User: The target is methylated-DNA--[protein]-cysteine S-methyltransferase from Desulfurobacterium: MVTTVVFSFGITATVYHDSNLTVKKVELSAKKGKDSGSEILIGRFKRFESSGKIEGVEIEISKLTPFQQKVLEIVKNIPPGKTVTYKEVAKLINTHPRAVGQALKRNPFPLVIPCHRVVARDGKGGFSAGVKLKKILLHHEKSLLNHFSQAT

The starting design is an 89-residue minibinder: QSPSEEEILRDFREIARLFQQHPEVYQENEDLFDDLQEALRRFRRKQQGEEEEEEDDYDDDENDEEYMEFLIEEILNTFEEYMRRQQNQ

The two are predicted to dock like this:
């Protein structure tokens, strides 16, 4: 089953899930469109627009390797508007920073597990289509923090 | 000099043989083994003078040999644990 969520910040999430709303994969794109599918999942994913959080969403984590699960478990706890480095994540689980990067590249649940919040310290390297969307997400979260500060 | 490319290639071939014999251990480590294969391909291209610019920002500036040695050690530790479990059944 497929649910489409169109965000105000120019990203569309295509959510693949079963009849129990267990999410099997999330794909991000810059495609335009309209929300469609499960109203429950649309509502939960839309909370990302205002809060940078997605709560109450079940993901199919059991098909991931033990190493992948270890990395994603740390990353899921990084709050909106904050970033950490690959080296910092690697220290927390006593592993190699490059192995962290490869595990995050394979994350099937972007947004639900906020891999975009893990960054290189130097900012050097190549870019891919995923890096462009990463920048959009980080800019959106900075915008949320600024509105939060001005509203108080 | 650091441990040679010859040692890394020997360990890589041994891991490949062990995975053929134990597909269940491969399934638990396929991500790390795929990473090892890619790291080895990149290392050999650099030895031939073929350097390509990286397109992703996931990587830190670590030594390729150090990274491959980490991957080998991590995978081999999994095999050691697996073999212990088989003897304890």
């Amino acid at each position: 089953m497929v649910t489409t969520v169109v965000f105000s910040f120019g990203i569309t999430a295509t959510v693949y899930h079963d009849s129990n709303l267990t999410v099997k994969k999330v794909e991000l794109s810059a495609k335009k469109g309209k929300d469609s599918g499960s109203e429950i999942l649309i509502g939960r994913f839309k909370r990302f627009e205002s809060s940078g959080k997605i709560e109450g969403v079940e993901i199919e984590i059991s098909k991931l390797t033990p190493f992948q699960q270890k990395v994603l478990e740390i990353v899921k706890n990084i709050p909106p508007g904050k970033t950490v480095t690959y080296k910092e994540v690697a220290k927390l689980i006593n592993t190699h920073p490059r192995a962290v990067g490869q595990a995050l590249k394979r994350n099937p649940f972007p947004l639900v597990i906020p891999c975009h919040r893990v960054v290189a310290r130097d900012g050097k390297g190549g870019f891919s289509a995923g890096v462009k969307l990463k920048k959009i997400l980080l800019h959106h979260e900075k915008s949320l923090l600024n509105h939060f500060s001005q509203a108080t | 000099q650091s441990p040679s490319e010859e040692e890394i290639l020997r360990d890589f071939r041994e891991i490949a043989r062990l995975f053929q014999q134990h597909p269940e251990v491969y399934q638990e480590n396929e991500d790390l083994f795929d990473d090892l294969q890619e790291a080895l391909r990149r290392f050999r291209r650099k030895q031939q003078g073929e350097e390509e610019e990286e397109e992703d920002d996931y990587d830190d500036d670590e030594n390729d040999e150090e990274y491959m040695e980490f991957l080998i050690e991590e995978i081999l530790n999994t095999f050691e644990e697996y073999m212990r479990r088989q003897q304890n059944q």

Where do they meet?

Expert: The binder's second helix lies against target T65, F67, Q102 and R106. An acidic loop reaches target Y86, K87 and G126, and the third helix covers target T95, H96, R98 and A99. All structures and outcomes here are computed, not measured.

User: What does the swap D31→W do?

Expert: Binder D31, in the second helix, hydrogen-bonds to target T65. This candidate ranks far worse than the start, which remains the baseline. No reliable complex emerges; the indole may be too bulky for this polar contact.

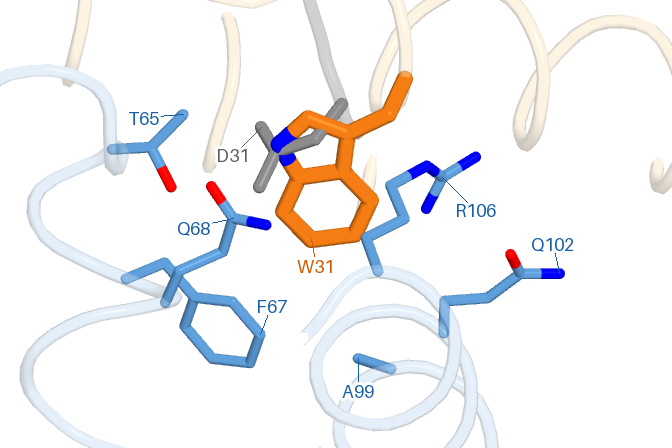
D31→W near target T65, F67 and R106, with the old side chain gray, the new one orange and target residues blue. Dashes in these pictures mark polar contacts in a single prediction; a bond that most other predictions lack is treated as absent in the text.

User: And E55→L?

Expert: Binder E55, in the loop, grazes target G126, F127 and S128. The ranking hardly moves, so E55 stays. Leucine only brushes target R98, suggesting a peripheral position.

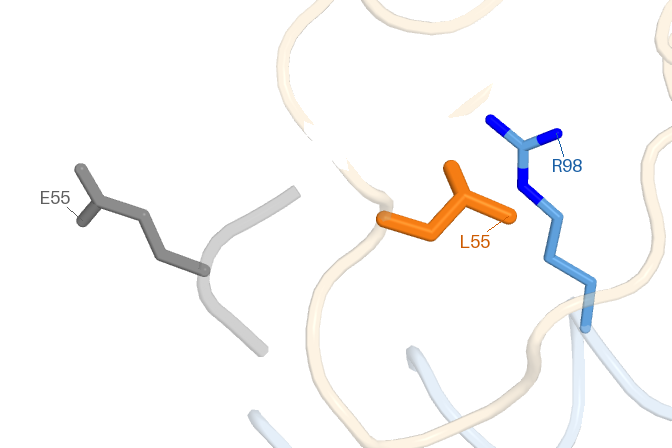
E55→L by target R98, with the old binder overlaid on the new pose.

User: What about D56→P?

Expert: The loop's D56 makes a backbone-to-backbone hydrogen bond with target G126. The candidate is predicted to bind more tightly and becomes the baseline. Proline gives up that bond but rests against G126, and its ring may stiffen the loop in a useful shape.

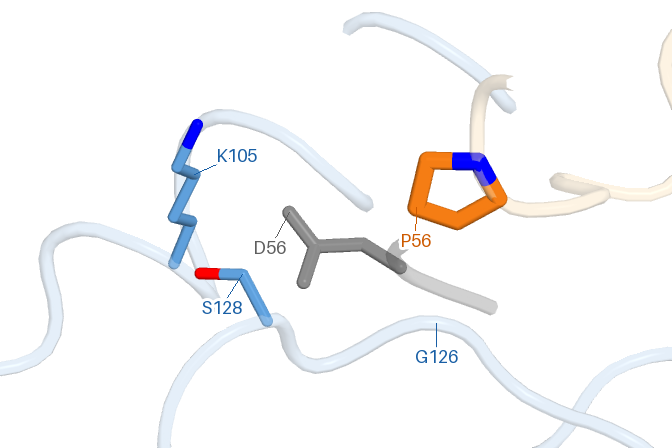
D56→P near target K105, G126 and S128.

User: How does E28→Q fare?

Expert: Binder E28, in the second helix, leans on target P66. The ranking is essentially unchanged, and the swap is dropped. Glutamine makes the same contact, so the charge seems unimportant.

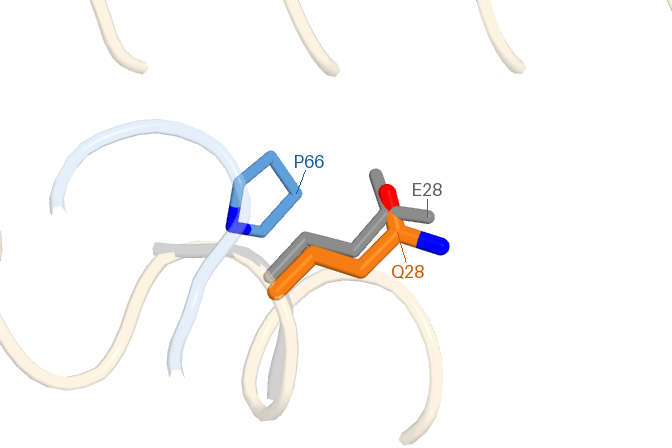
E28→Q beside target P66.

User: And L32→M/D35→N?

Expert: In the second helix, L32 touches target F67, while D35 touches target Q102 and forms a salt bridge with R106. The pair ranks better and joins the baseline. Methionine still meets F67, and asparagine hydrogen-bonds to Q102 and R106. A neutral amide may suit these polar neighbors, though neither swap is tested alone.

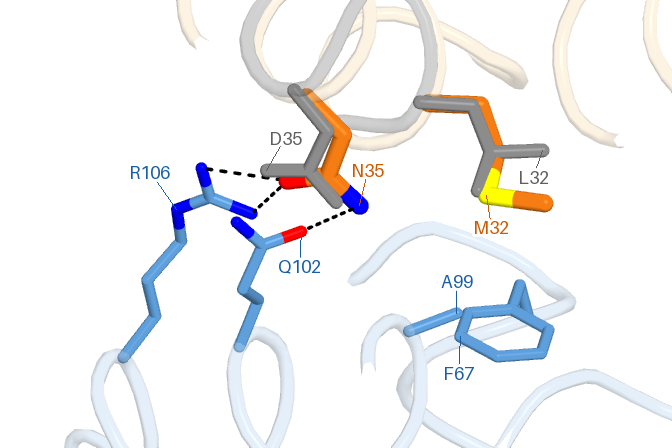
L32→M/D35→N among target F67, Q102 and R106.

User: What happens with E6→R/M32→L/D60→S?

Expert: Binder E6, in the first helix, has no lasting target contact. M32 meets target F67, and the loop's D60 touches target H96 and pairs with R98. Predicted binding is weaker, so the baseline stands. R6 stays unengaged, L32 keeps F67, and S60 only skims target H96 and P97. Binder D59 loses hydrogen bonds to the backbone of target Y86 and K87, and D61 its salt bridge to K87. The loop may loosen, but no single swap can be blamed.

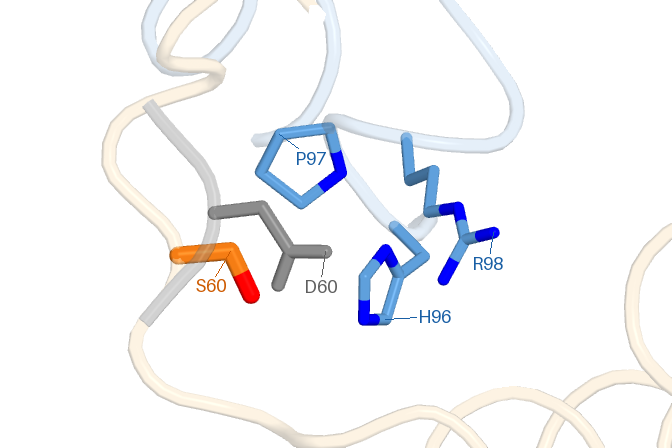
D60→S near target H96, P97 and R98.

User: And D31→G/D60→L?

Expert: Binder D31 bonds to target T65, and D60 pairs with target R98. This ranks far worse and is discarded, with no dependable placement on the target. Glycine removes the bonding side chain and may destabilize the helix. That fits the D31→W result, although leucine could contribute.

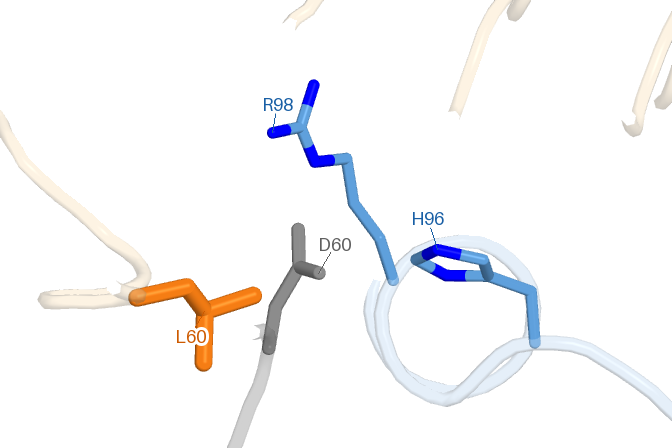
D60→L near target H96 and R98, with the variant overlaid on the earlier pose.

User: What about E28→F/N35→W/D59→I?

Expert: Binder E28 touches target P66, N35 bonds to target Q102 and R106, and D59 to the backbone of target Y86, K87 and R121. The candidate is predicted to bind far more weakly and is set aside. F28 keeps P66, W35 lies against target F67, A99, Q102 and A103, and I59 meets target R98. Greasy contacts probably cannot repay the lost hydrogen bonds.

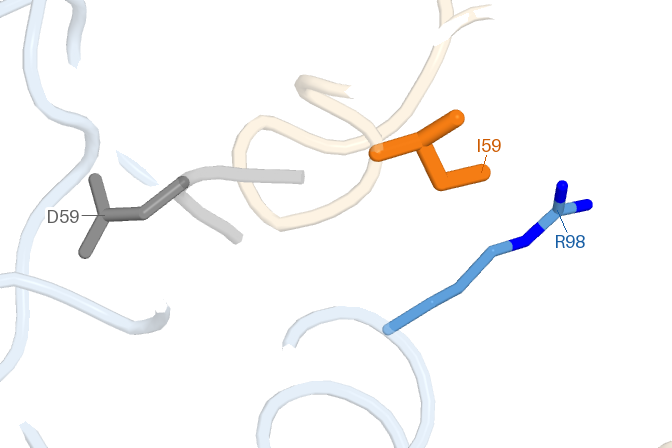
D59→I by target R98, with the old binder overlaid on the new pose.

User: And D34→E/N35→R?

Expert: In the second helix, D34 grazes target R106, which N35 bonds to along with Q102. The pair ranks far worse, leaving the baseline in place. No trustworthy complex is modelled. A long, positive arginine near R106 is a plausible cause, but remains a guess.

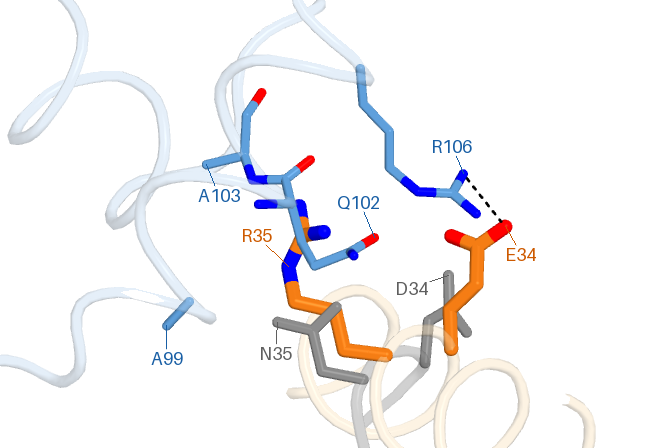
D34→E/N35→R near target Q102, A103 and R106.

User: How about E38→G/Y58→R/E62→D?

Expert: Binder E38, in the second helix, skims target Q102 and R106. In the loop, Y58 nestles against target Y86, R98 and G101, and E62 hydrogen-bonds to target H96. This candidate ranks worse and is dropped. G38 has no lasting contact, D62 only brushes H96 and R98, and R58 puts positive charge beside R98. Repulsion and lost aromatic packing may both matter.

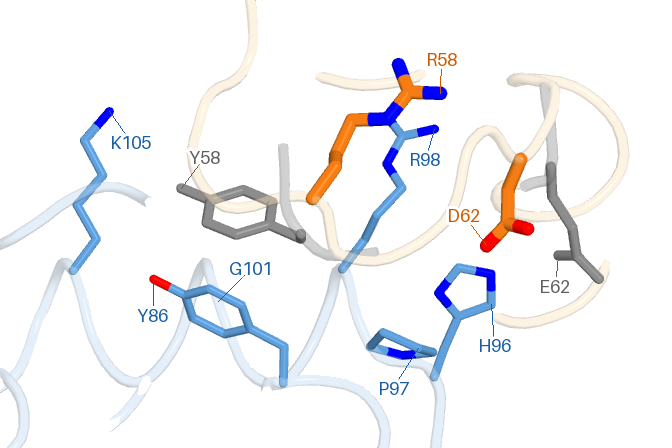
Y58→R/E62→D near target Y86, H96, R98 and G101.

User: And Q27→Y/E28→V/Y58→N?

Expert: In the second helix, Q27 grazes target T65 and E28 touches P66; Y58 spans target Y86, R98 and G101. Weaker binding is predicted, so nothing carries forward. Y27 hardly reaches P66, V28 loses it, and N58 keeps only R98. Both replacements of Y58 suggest its ring is useful, though neither isolates it.

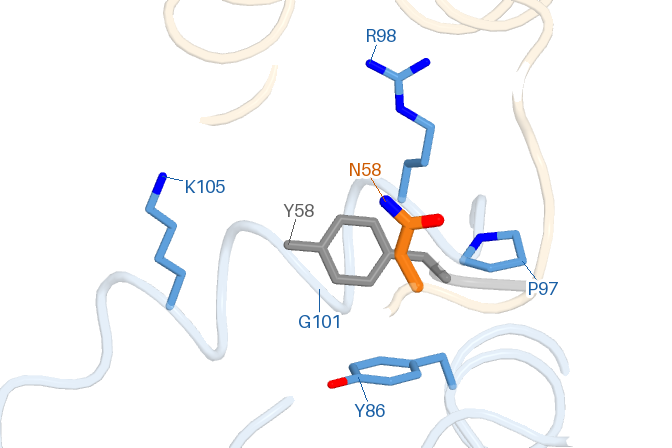
Y58→N among target Y86, R98 and G101.

User: What does E62→L do?

Expert: Binder E62 hydrogen-bonds to target H96. The swap ranks worse, and glutamate stays. Leucine touches H96 without bonding, while binder D59 trades its bonds to the backbone of target Y86 and K87 for salt bridges with K87 and R121. The cost may lie in that loop rearrangement.

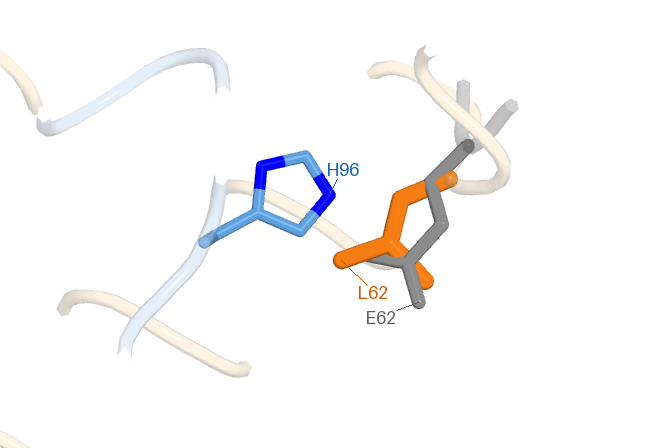
E62→L beside target H96.

User: And P56→T/F70→M?

Expert: Binder P56 rests on target G125 and G126, and F70, in the third helix, covers target T95 and H96. The pair is predicted to bind much more weakly and is rejected. Threonine scarcely reaches the glycines, methionine keeps only H96, and binder D59 again loses bonds to the target backbone. Giving up both rings probably loosens the fit.

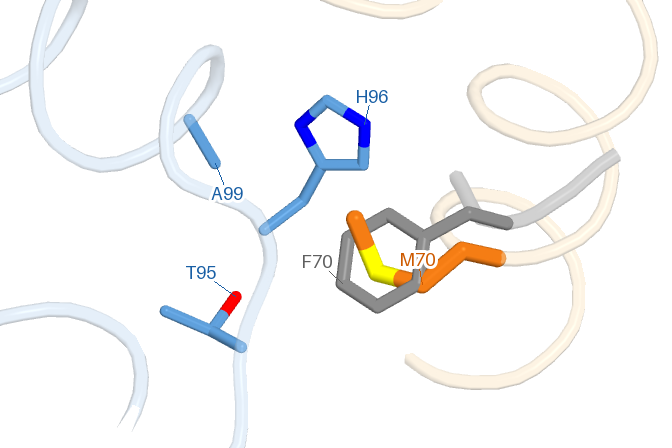
F70→M near target T95, H96 and A99.

User: What about E38→M/F70→S?

Expert: Binder E38 skims target Q102 and R106, while F70 covers target T95 and H96. This ranks worse, so the baseline holds. M38 settles against Q102, and S70 hydrogen-bonds to H96 but leaves T95. Both F70 replacements lose T95, hinting that a broad ring suits this surface, though each comes with another swap.

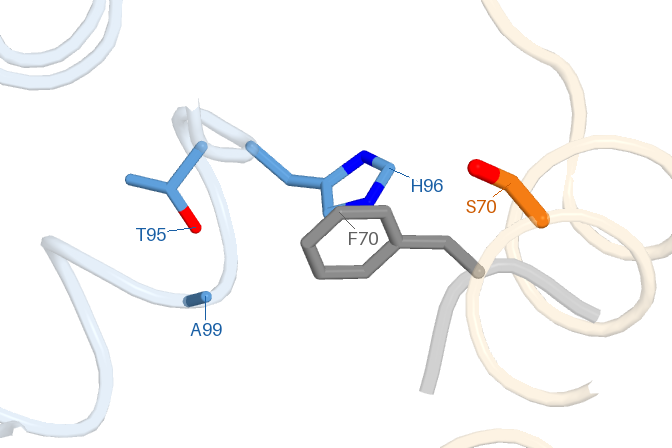
F70→S near target T95, H96 and A99.

User: And D34→E/D60→S/E74→F?

Expert: Binder D34 grazes target R106, D60 touches target H96 and pairs with R98, and E74, in the third helix, has no lasting contact. The candidate is predicted to bind more tightly and becomes the baseline. The longer E34 forms a salt bridge with R106, F74 meets target F67, and S60 disengages. The new contacts plausibly outweigh the loss. D34→E and D60→S each appear in poorer candidates too, so the accompanying swaps seem to matter.

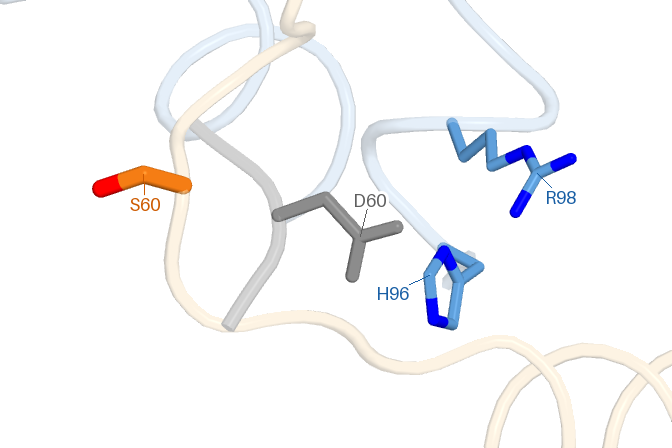
D60→S near target H96 and R98.

User: How does E38→D fare?

Expert: Binder E38 now forms a salt bridge with target R106. The candidate ranks about level, and E38 stays. The shorter aspartate hardly reaches R106, so that bridge seems dispensable, perhaps because binder E34 also pairs with it.

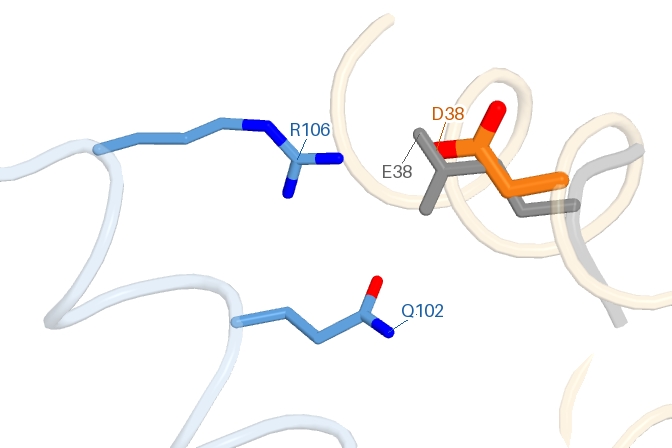
E38→D near target Q102 and R106.

User: Which design ranks best overall?

Expert: The one carrying L32→M/D34→E/D35→N/D56→P/D60→S/E74→F, which ranks far better than the start and has a confidently predicted interface: QSPSEEEILRDFREIARLFQQHPEVYQENEDMFENLQEALRRFRRKQQGEEEEEEPDYDSDENDEEYMEFLIEFILNTFEEYMRRQQNQ

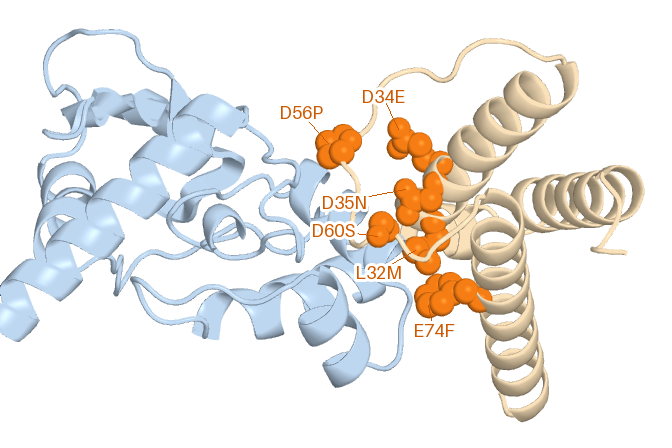
The final complex, with the target pale blue, the binder pale orange and side chains that differ from the start as orange spheres.

User: What does this target want from a binder?

Expert: In the second helix, the predictions favor compact hydrogen-bonding side chains, D31 for target T65 and N35 for Q102 and R106, with acidic E34 also reaching R106. They favor hydrophobic M32 and F74 against target F67, and aromatic F70 over target T95 and H96. Binder Y67 and D64 also engage target R98, but are untested.

In the loop, they favor rigid P56 against target G125 and G126, aromatic Y58 against Y86, R98 and G101, a D59 carboxylate bonded to the target backbone, and glutamate over leucine at 62. Binder positions 28, 38 and 55 tolerate the single swaps tried.

The predictions argue against replacing D31 and, less surely because those swaps come in groups, against bulk at 35, positive charge near target R98 or R106, a greasy side chain at 59, and losing the rings at 56, 58 or 70.